# Mutations in a nanobody designed against tropinone reductase I

The starting design is a nanobody (VHH) modelled with all three CDR loops against a surface of helices and strands on tropinone reductase I from Pentapetalae. All structures and binding effects described here are computed, not measured.

Target sequence, possibly a single domain: MAQEGNGNSSRCSSHNGDNGNRWSLQGMTALVTGGTKGIGHAVVEELARLGATVYTCSRNEAEINECLKDWKSKGFRVAGSACDVSSKSEREKLMFAVSSVFHGKLNILVSLTRP

Starting design: QVQLQESGGGLVQPGGSLRLSCAASGSISNILISGWYRQTPGNQRELVATINAFGNTKYADSLKGRFTISRENAENTVYLQMNSLKPEDTAIYYCKYVIILRRVNPYYYWGQGTQVTVSS

Backbone model:
Amino acid sequence: MAQEGNGNSSRCSSHNGDNGNRWSLQGMTALVTGGTKGIGHAVVEELARLGATVYTCSRNEAEINECLKDWKSKGFRVAGSACDVSSKSEREKLMFAVSSVFHGKLNILVSLTRP
Amino acid sequence: QVQLQESGGGLVQPGGSLRLSCAASGSISNILISGWYRQTPGNQRELVATINAFGNTKYADSLKGRFTISRENAENTVYLQMNSLKPEDTAIYYCKYVIILRRVNPYYYWGQGTQVTVSS
């Protein structure tokens, strides 16, 4: 990593500091469609690990509920619902729910094609 | 079926405090956001404060610093602590919950309202 002189990029702090020298998504909101399997699941966890709050969905209601339980037990800030993103009606309701939970602010959208 | 039970309103002198509560009961699964709105005669309901599923809060700018919203997760209850009350805070206060009951369908629930009167 290139060295940033003392006070240039951040008044660089200890390894636990987050004064601009570390990737952080603290305060960011994200929607990840298809977040219960494969790449989607990894994306949800990585965004949450970096400090984002994440809303996700899957067609399979039992699967999304199980993932939400697991994520809660890990301390990740993830919410979600069952949603068939190939359905226009369900996509509209999903965006309404996302807007409600995020107070109208969505920063990150990861749309993984999975009807 | 979700029922909301509001309490804590009443008459108070300027500078005083009140704590409103709103308990949600019934078929409750996924509460996305809850909060408080208020309404004076002849006006639309206006936002007071909200708290989302993650604990993040939002306040009307004019009320910042005087009101605090909080939530008791075990009882699905949201509270509004109102300090330094002014006559212009006189209004009917309504709680609102946005809940997912099935799949992705959001449902909106409003309390019946509780009167707060600040009078010198």
């Amino acid at each position: 990593m290139a060295q940033e002189g003392n006070g240039n990029s951040s008044r660089c702090s200890s390894h636990n500091g987050d004064n601009g020298n570390r990737w952080s998504l603290q305060g960011m909101t994200a929607l990840v469609t298809g977040g219960t399997k494969g790449i989607g699941h990894a994306v949800v966890e990585e965004l949450a690990r970096l400090g984002a709050t994440v809303y996700t969905c899957s067609r399979n209601e039992a699967e999304i509920n199980e993932c939400l339980k697991d994520w809660k037990s890990k301390g990740f800030r993830v919410a979600g619902s069952a949603c068939d993103v190939s359905s226009k009606s369900e996509r509209e309701k999903l965006m309404f729910a996302v807007s409600s939970v995020f107070h109208g602010k969505l920063n990150i959208l990861v749309s993984l094609t999975r009807p | 079926q979700v029922q909301l039970q509001e309490s804590g309103g009443g008459l108070v002198q300027p500078g005083g405090s009140l704590r409103l509560s709103c308990a949600a009961s019934g078929s409750i699964s996924n509460i996305l956001i809850s909060g408080w709105y208020r309404q004076t005669p002849g006006n639309q309901r206006e936002l007071v404060a909200t708290i989302n599923a993650f604990g993040n809060t939002k306040y009307a700018d004019s009320l910042k610093g005087r009101f605090t919203i909080s939530r008791e997760n075990a009882e699905n209850t949201v509270y509004l602590q109102m300090n330094s009350l002014k006559p212009e805070d006189t209004a009917i206060y309504y709680c609102k919950y946005v809940i997912i009951l099935r799949r992705v369908n959001p449902y909106y629930y409003w309390g019946q309202g509780t009167q707060v009167t600040v009078s010198s």

Numbering is sequential along each chain, and residues belong to the binder unless labelled as the target's. In CDR1, N30 hydrogen-bonds to the backbone of target G80, L32 rests on target Y55 and A97, and I33 meets target S100 and H103. In CDR2, N52 hydrogen-bonds to the backbone of target V101, and F54 lies among target T53, R77, V78, A79, V101 and F102. In CDR3, R103 forms a salt bridge with target E90, V104 pairs its backbone with that of target A82, N105 hydrogen-bonds to target K93, and P106 and Y108 cover target F96.

1. Binding-wise, the L32Y+F54L mutant is predicted to be greatly impaired. It has no reliable pose, so its contacts are unknown. Tyrosine may crowd the space by target Y55 and A97, or leucine may underfill the site of the F54 ring. The starting design remains the working design.

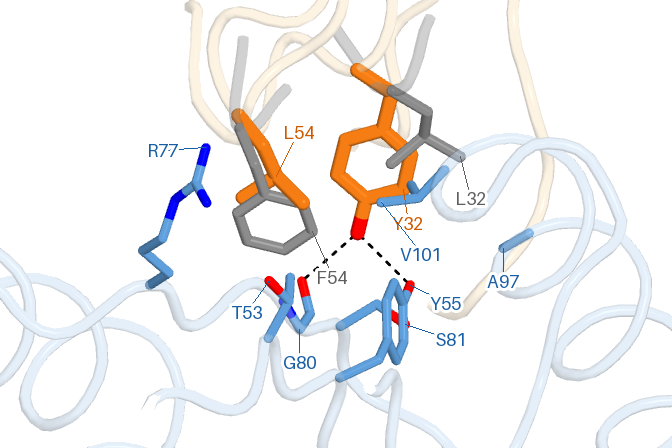
L32Y+F54L near target T53, Y55, R77, A97 and V101, with old side chains gray, new ones orange and target residues blue. Dashes in these pictures mark polar contacts in a single prediction; the description keeps to bonds found in a majority of the models.

2. In silico, the affinity of T50N+R103H declines relative to the working design. T50 only grazes target H103, whereas R103 contacts target A82 and pairs with target E90. A shorter, mostly neutral histidine would probably lose that salt bridge, but the mutant's placement is uncertain and neither mutation is tested alone.

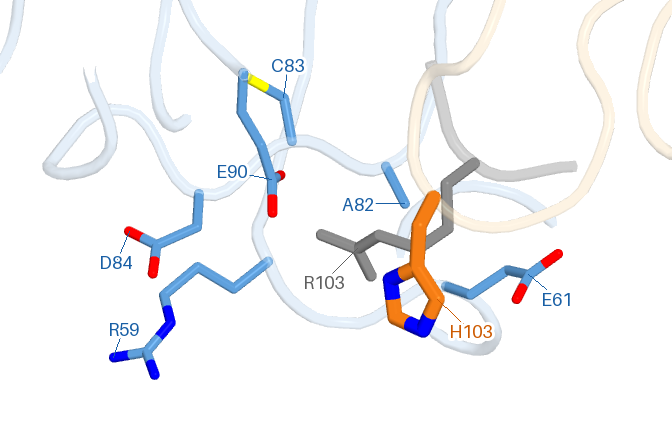
R103H near target R59, E61, A82 and E90.

3. The binder bearing N56D is predicted to hold the target better than the working design does. N56 in CDR2 makes only marginal contact with target R77 and H103. Aspartate, similar in size but negatively charged, forms a salt bridge with target R77, which likely explains the gain. N56D is carried forward.

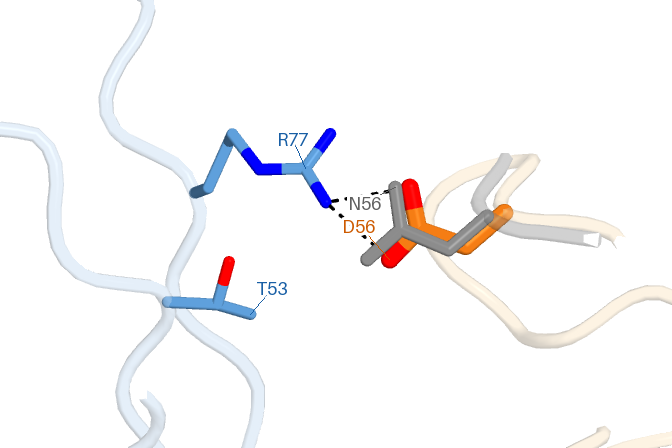
N56D beside target T53 and R77.

4. Following P106V, predicted binding is reduced. P106 lies against the target helix at K93 and F96, while valine contacts target F96 and A97. R103 gains a backbone hydrogen bond with target A82, but I33 and N52 lose their packing against target H103, as does V104 against target C83. These scattered losses may outweigh the gain, and the mutant is set aside.

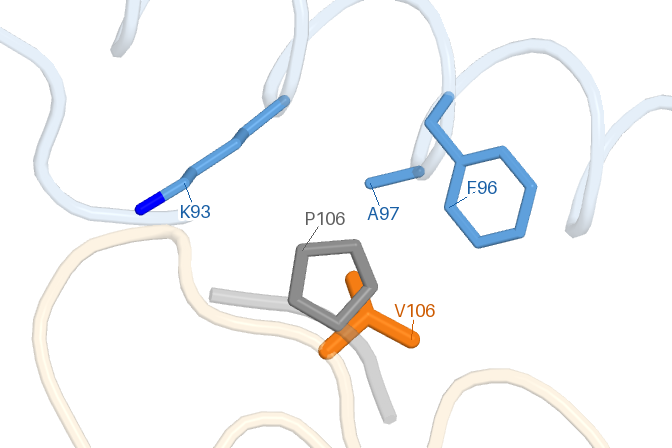
P106V beside target K93, F96 and A97.

5. For P106F, the computed verdict is a severely impaired binder. The mutant cannot be placed with confidence. A large aromatic ring may not fit where proline meets target K93 and F96, although no new contacts are available to confirm this.

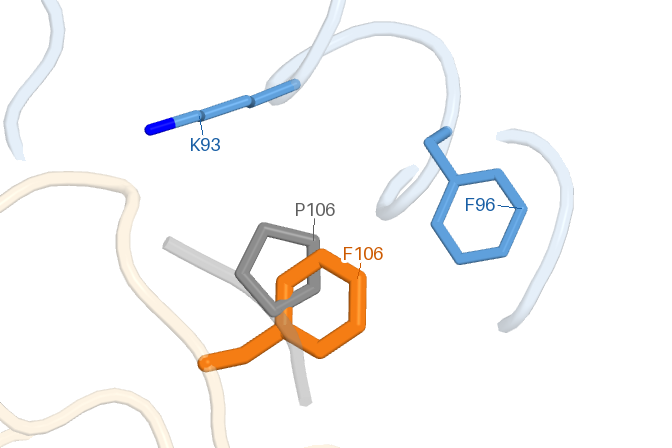
P106F with target K93 and F96.

6. In terms of binding, L32F+D56G is predicted to be much weaker than the working design. No dependable pose emerges. Glycine removes the carboxylate that pairs with target R77, and phenylalanine adds bulk where L32 meets target A97. Either or both could be responsible.

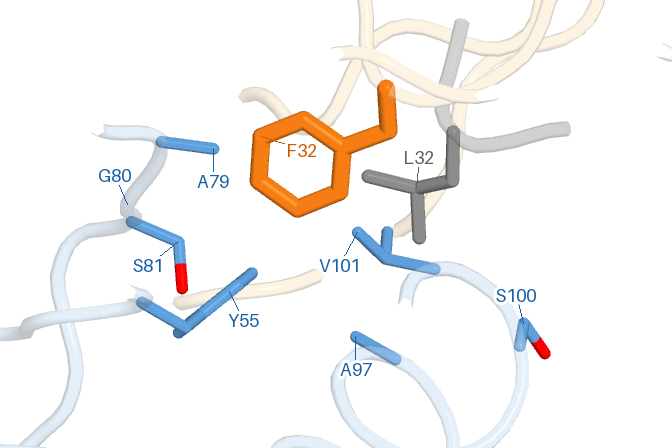
L32F near target Y55, G80, A97 and V101.

7. The computed affinity of N30K improves over the working design. In that design, N30 only brushes target G80. The longer lysine reaches a target helix and hydrogen-bonds to its N65, plausibly giving CDR1 a firmer attachment. N30K is retained.

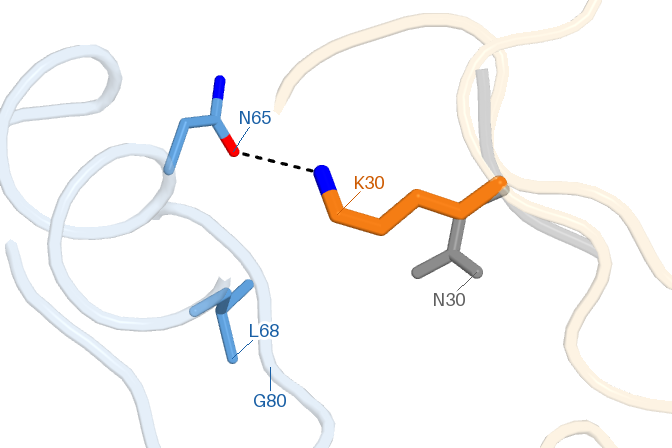
N30K with target N65, L68 and G80.

8. The binder carrying N105D+P106V is expected to grip the target better than the working design does. The hydrogen bond from N105 to target K93 becomes a salt bridge from D105. Valine again trades target K93 for target A97 while keeping target F96, and V104 loses contact with target C83. Since P106V alone is unfavorable in mutant 4, the new charge pair is a plausible source of the gain, but N105D is not tested alone and the background now includes K30. Both mutations are kept.

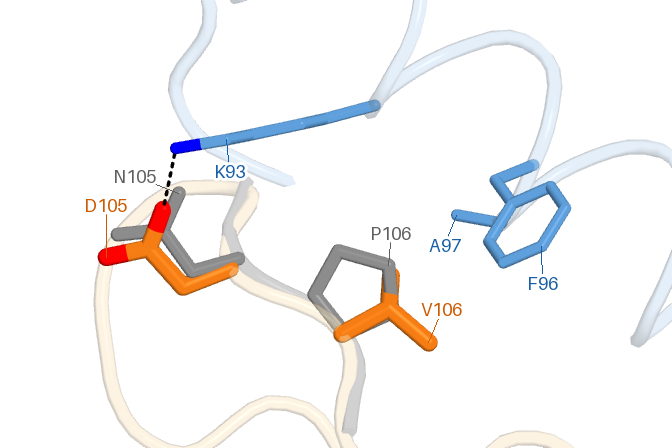
N105D+P106V beside target K93, F96 and A97.

9. With Y108A, modelled binding is enhanced. Alanine gives up nearly all of the tyrosine's contact with target F96, but V98 now meets target F96 and S100, and V106 reaches target K93. Removing the ring may let CDR3 settle closer to this helix. That appears to outweigh the loss of K30 packing on target G80 and of the R103 hydrogen bond to the backbone of target R59. Y108A joins the working design.

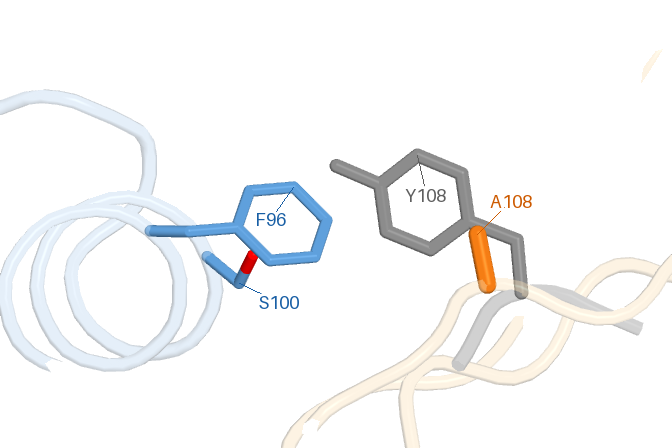
Y108A near target F96 and S100.

10. The prediction for N52I is a far weaker binder. N52 hydrogen-bonds to the backbone of target V101 and rests against target V101 and H103. Isoleucine cannot make that side-chain bond and scarcely reaches either residue. I33, T50 and K58 also lose their contacts with target H103, and gains elsewhere, including a hydrogen bond from S29 to target E61, apparently do not compensate.

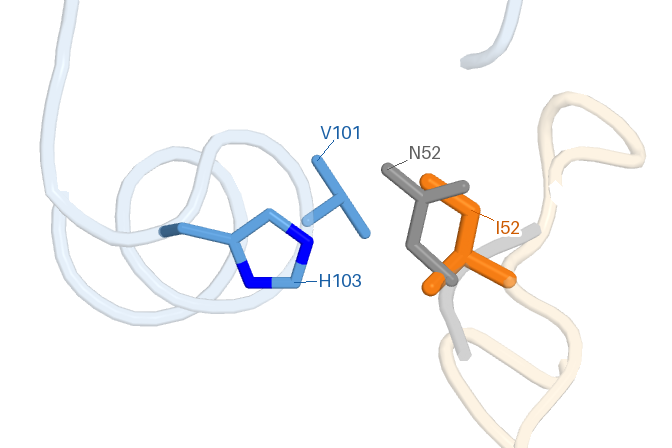
N52I beside target V101 and H103.

11. Binding-wise, N52D is predicted to be impaired. Aspartate keeps the shape of asparagine but makes no stable target contact. I33 and T50 lose target H103, and F54 loses target V101, which L32 picks up. Together with N52I, this suggests that the site needs the amide's hydrogen-bond donor, which both replacements lack.

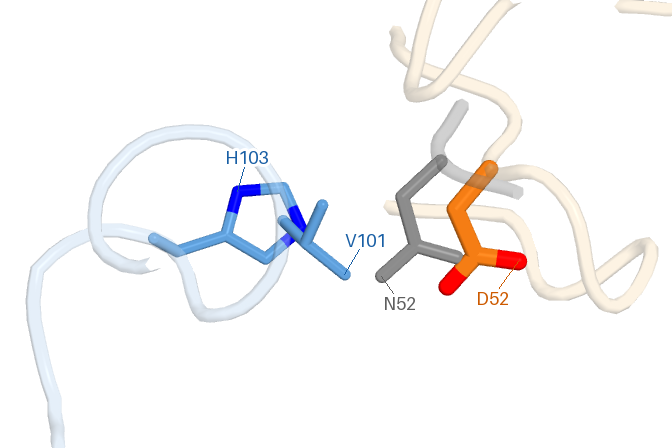
N52D beside target V101 and H103.

12. In silico, the affinity of I100D+V104E falls far below that of the working design. Position 100 makes little contact before or after. V104 pairs with the backbone of target A82 and nestles against target C83, E90, K93 and L94, whereas glutamate keeps only glancing contacts. The salt bridge from D105 to target K93 also disappears. Added negative charge near target E90 and the nonpolar target L94 is a likely cause, though I100D may contribute.

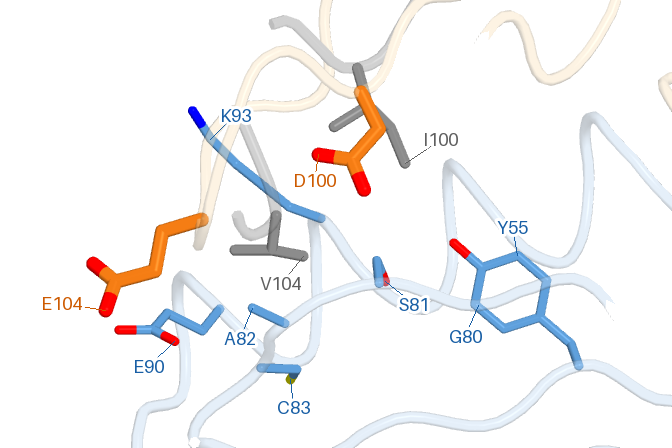
I100D+V104E near target G80, S81, A82, E90 and K93.

13. The binder bearing L32Y is predicted to hold the target less well than the working design does. Leucine rests on target A97, and tyrosine adds packing with target Y55 and V101, plus hydrogen bonds to target Y55 and the backbone of target G80. However, K30 loses its bond to target N65, and N52 and V106 lose packing with target V101 and K93, respectively. The larger ring may win local contacts by disturbing others.

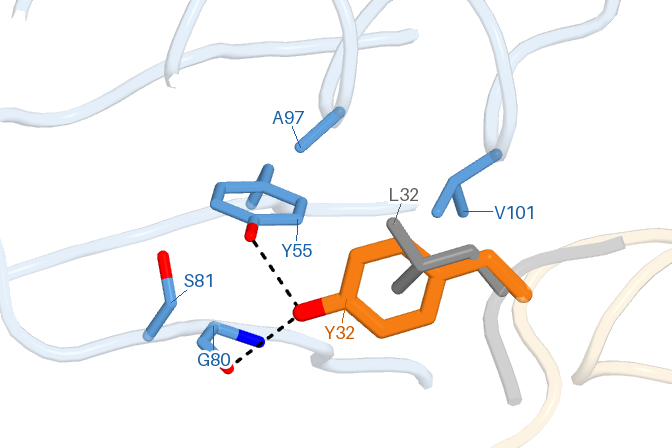
L32Y among target Y55, G80, A97 and V101.

14. Following A53G+F54M, predicted binding is sharply reduced. The binder takes a different pose, with M54 against target R49 and G53 just reaching target E46, instead of the site around target A79 and V101. Loss of the aromatic ring, added flexibility from glycine, or both may release CDR2.

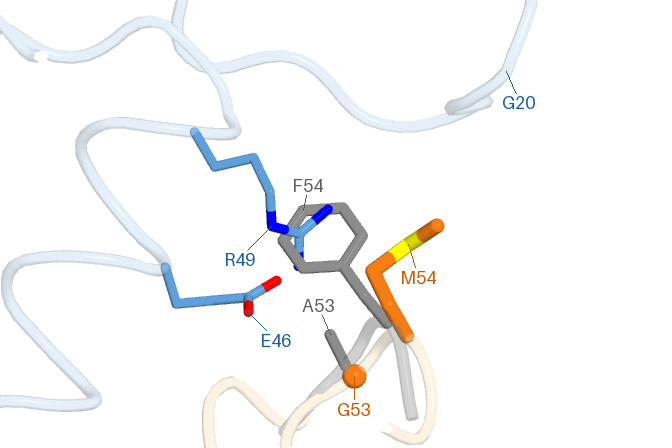
A53G+F54M near target G20, E46 and R49, with the old binder laid onto the new pose.

15. For A53V+V104I, the computed verdict is an improved binder. V53 lightly touches target A79 and V101. I104 keeps the backbone bond to target A82 and the packing with target E90, K93 and L94, but not target C83. L32 gains target V101, while N52 loses packing with target V101 and H103. Slightly larger nonpolar side chains may fill space better, but the contacts do not clearly explain the gain. Both mutations are carried forward.

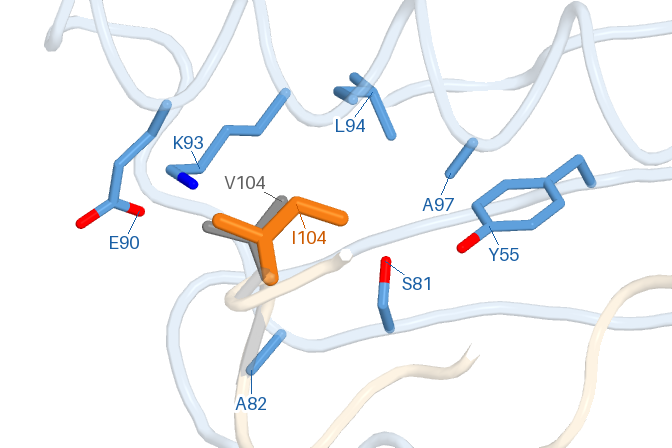
V104I among target S81, A82, E90, K93 and L94.

16. In terms of binding, F54H is predicted to be greatly impaired. F54 contacts target T53, R77, V78, A79 and V101, whereas the mutant finds no convincing pose. Histidine is aromatic but smaller and more polar, and probably suits this largely nonpolar patch poorly.

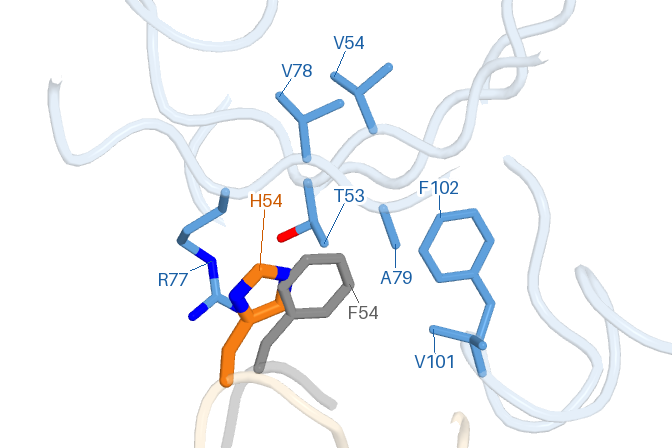
F54H laid onto the earlier design's pose, near target T53, R77, V78, A79 and V101.

17. The computed affinity of I33N is about on par with the working design. Asparagine keeps the contact with target S100 and adds a hydrogen bond to its backbone, but gives up target H103. N52 and V53 gain packing with target V101. The changes seem to cancel, and I33 stays.

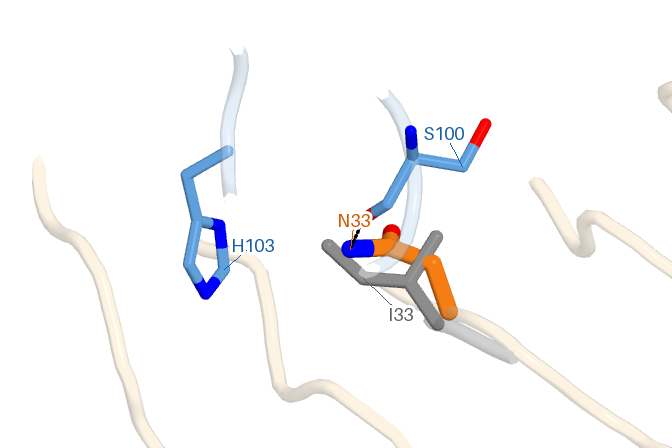
I33N beside target S100 and H103.

The best design overall is mutant 15, which carries N30K+A53V+N56D+V104I+N105D+P106V+Y108A. It is predicted to bind far better than the starting design, and its interface is modelled with confidence.

Final design: QVQLQESGGGLVQPGGSLRLSCAASGSISKILISGWYRQTPGNQRELVATINVFGDTKYADSLKGRFTISRENAENTVYLQMNSLKPEDTAIYYCKYVIILRRIDVYAYWGQGTQVTVSS

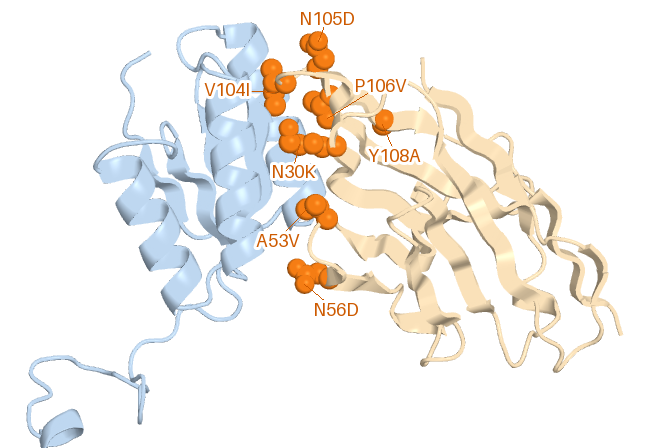
The whole final complex, with the target pale blue, the binder pale orange and side chains that differ from the start as orange spheres.

Against this target, the predictions favor a nonpolar core with well-placed polar partners. F54 covers the target strands and target V101, and a branched nonpolar residue at 104 sits by target L94 while pairing its backbone with target A82. Asparagine is preferred at 52 for its bond to the backbone of target V101. Around these, the predictions favor aspartate at 56 for target R77, lysine at 30 for target N65, and probably arginine at 103 for target E90. Along the target helix bearing K93 and F96, they favor a small residue at 108 and the combination of D105 with V106, although the D105 salt bridge is not among the final model's contacts. Position 33 accepts isoleucine or asparagine.

The predictions disfavor aromatic bulk at 32 or 106, replacement of N52, and acidic residues at 100 and 104 together. Every mutant lacking F54 fares much worse, though only F54H isolates that position. Extra contacts at a single residue are a poor guide to predicted affinity when they cost contacts elsewhere.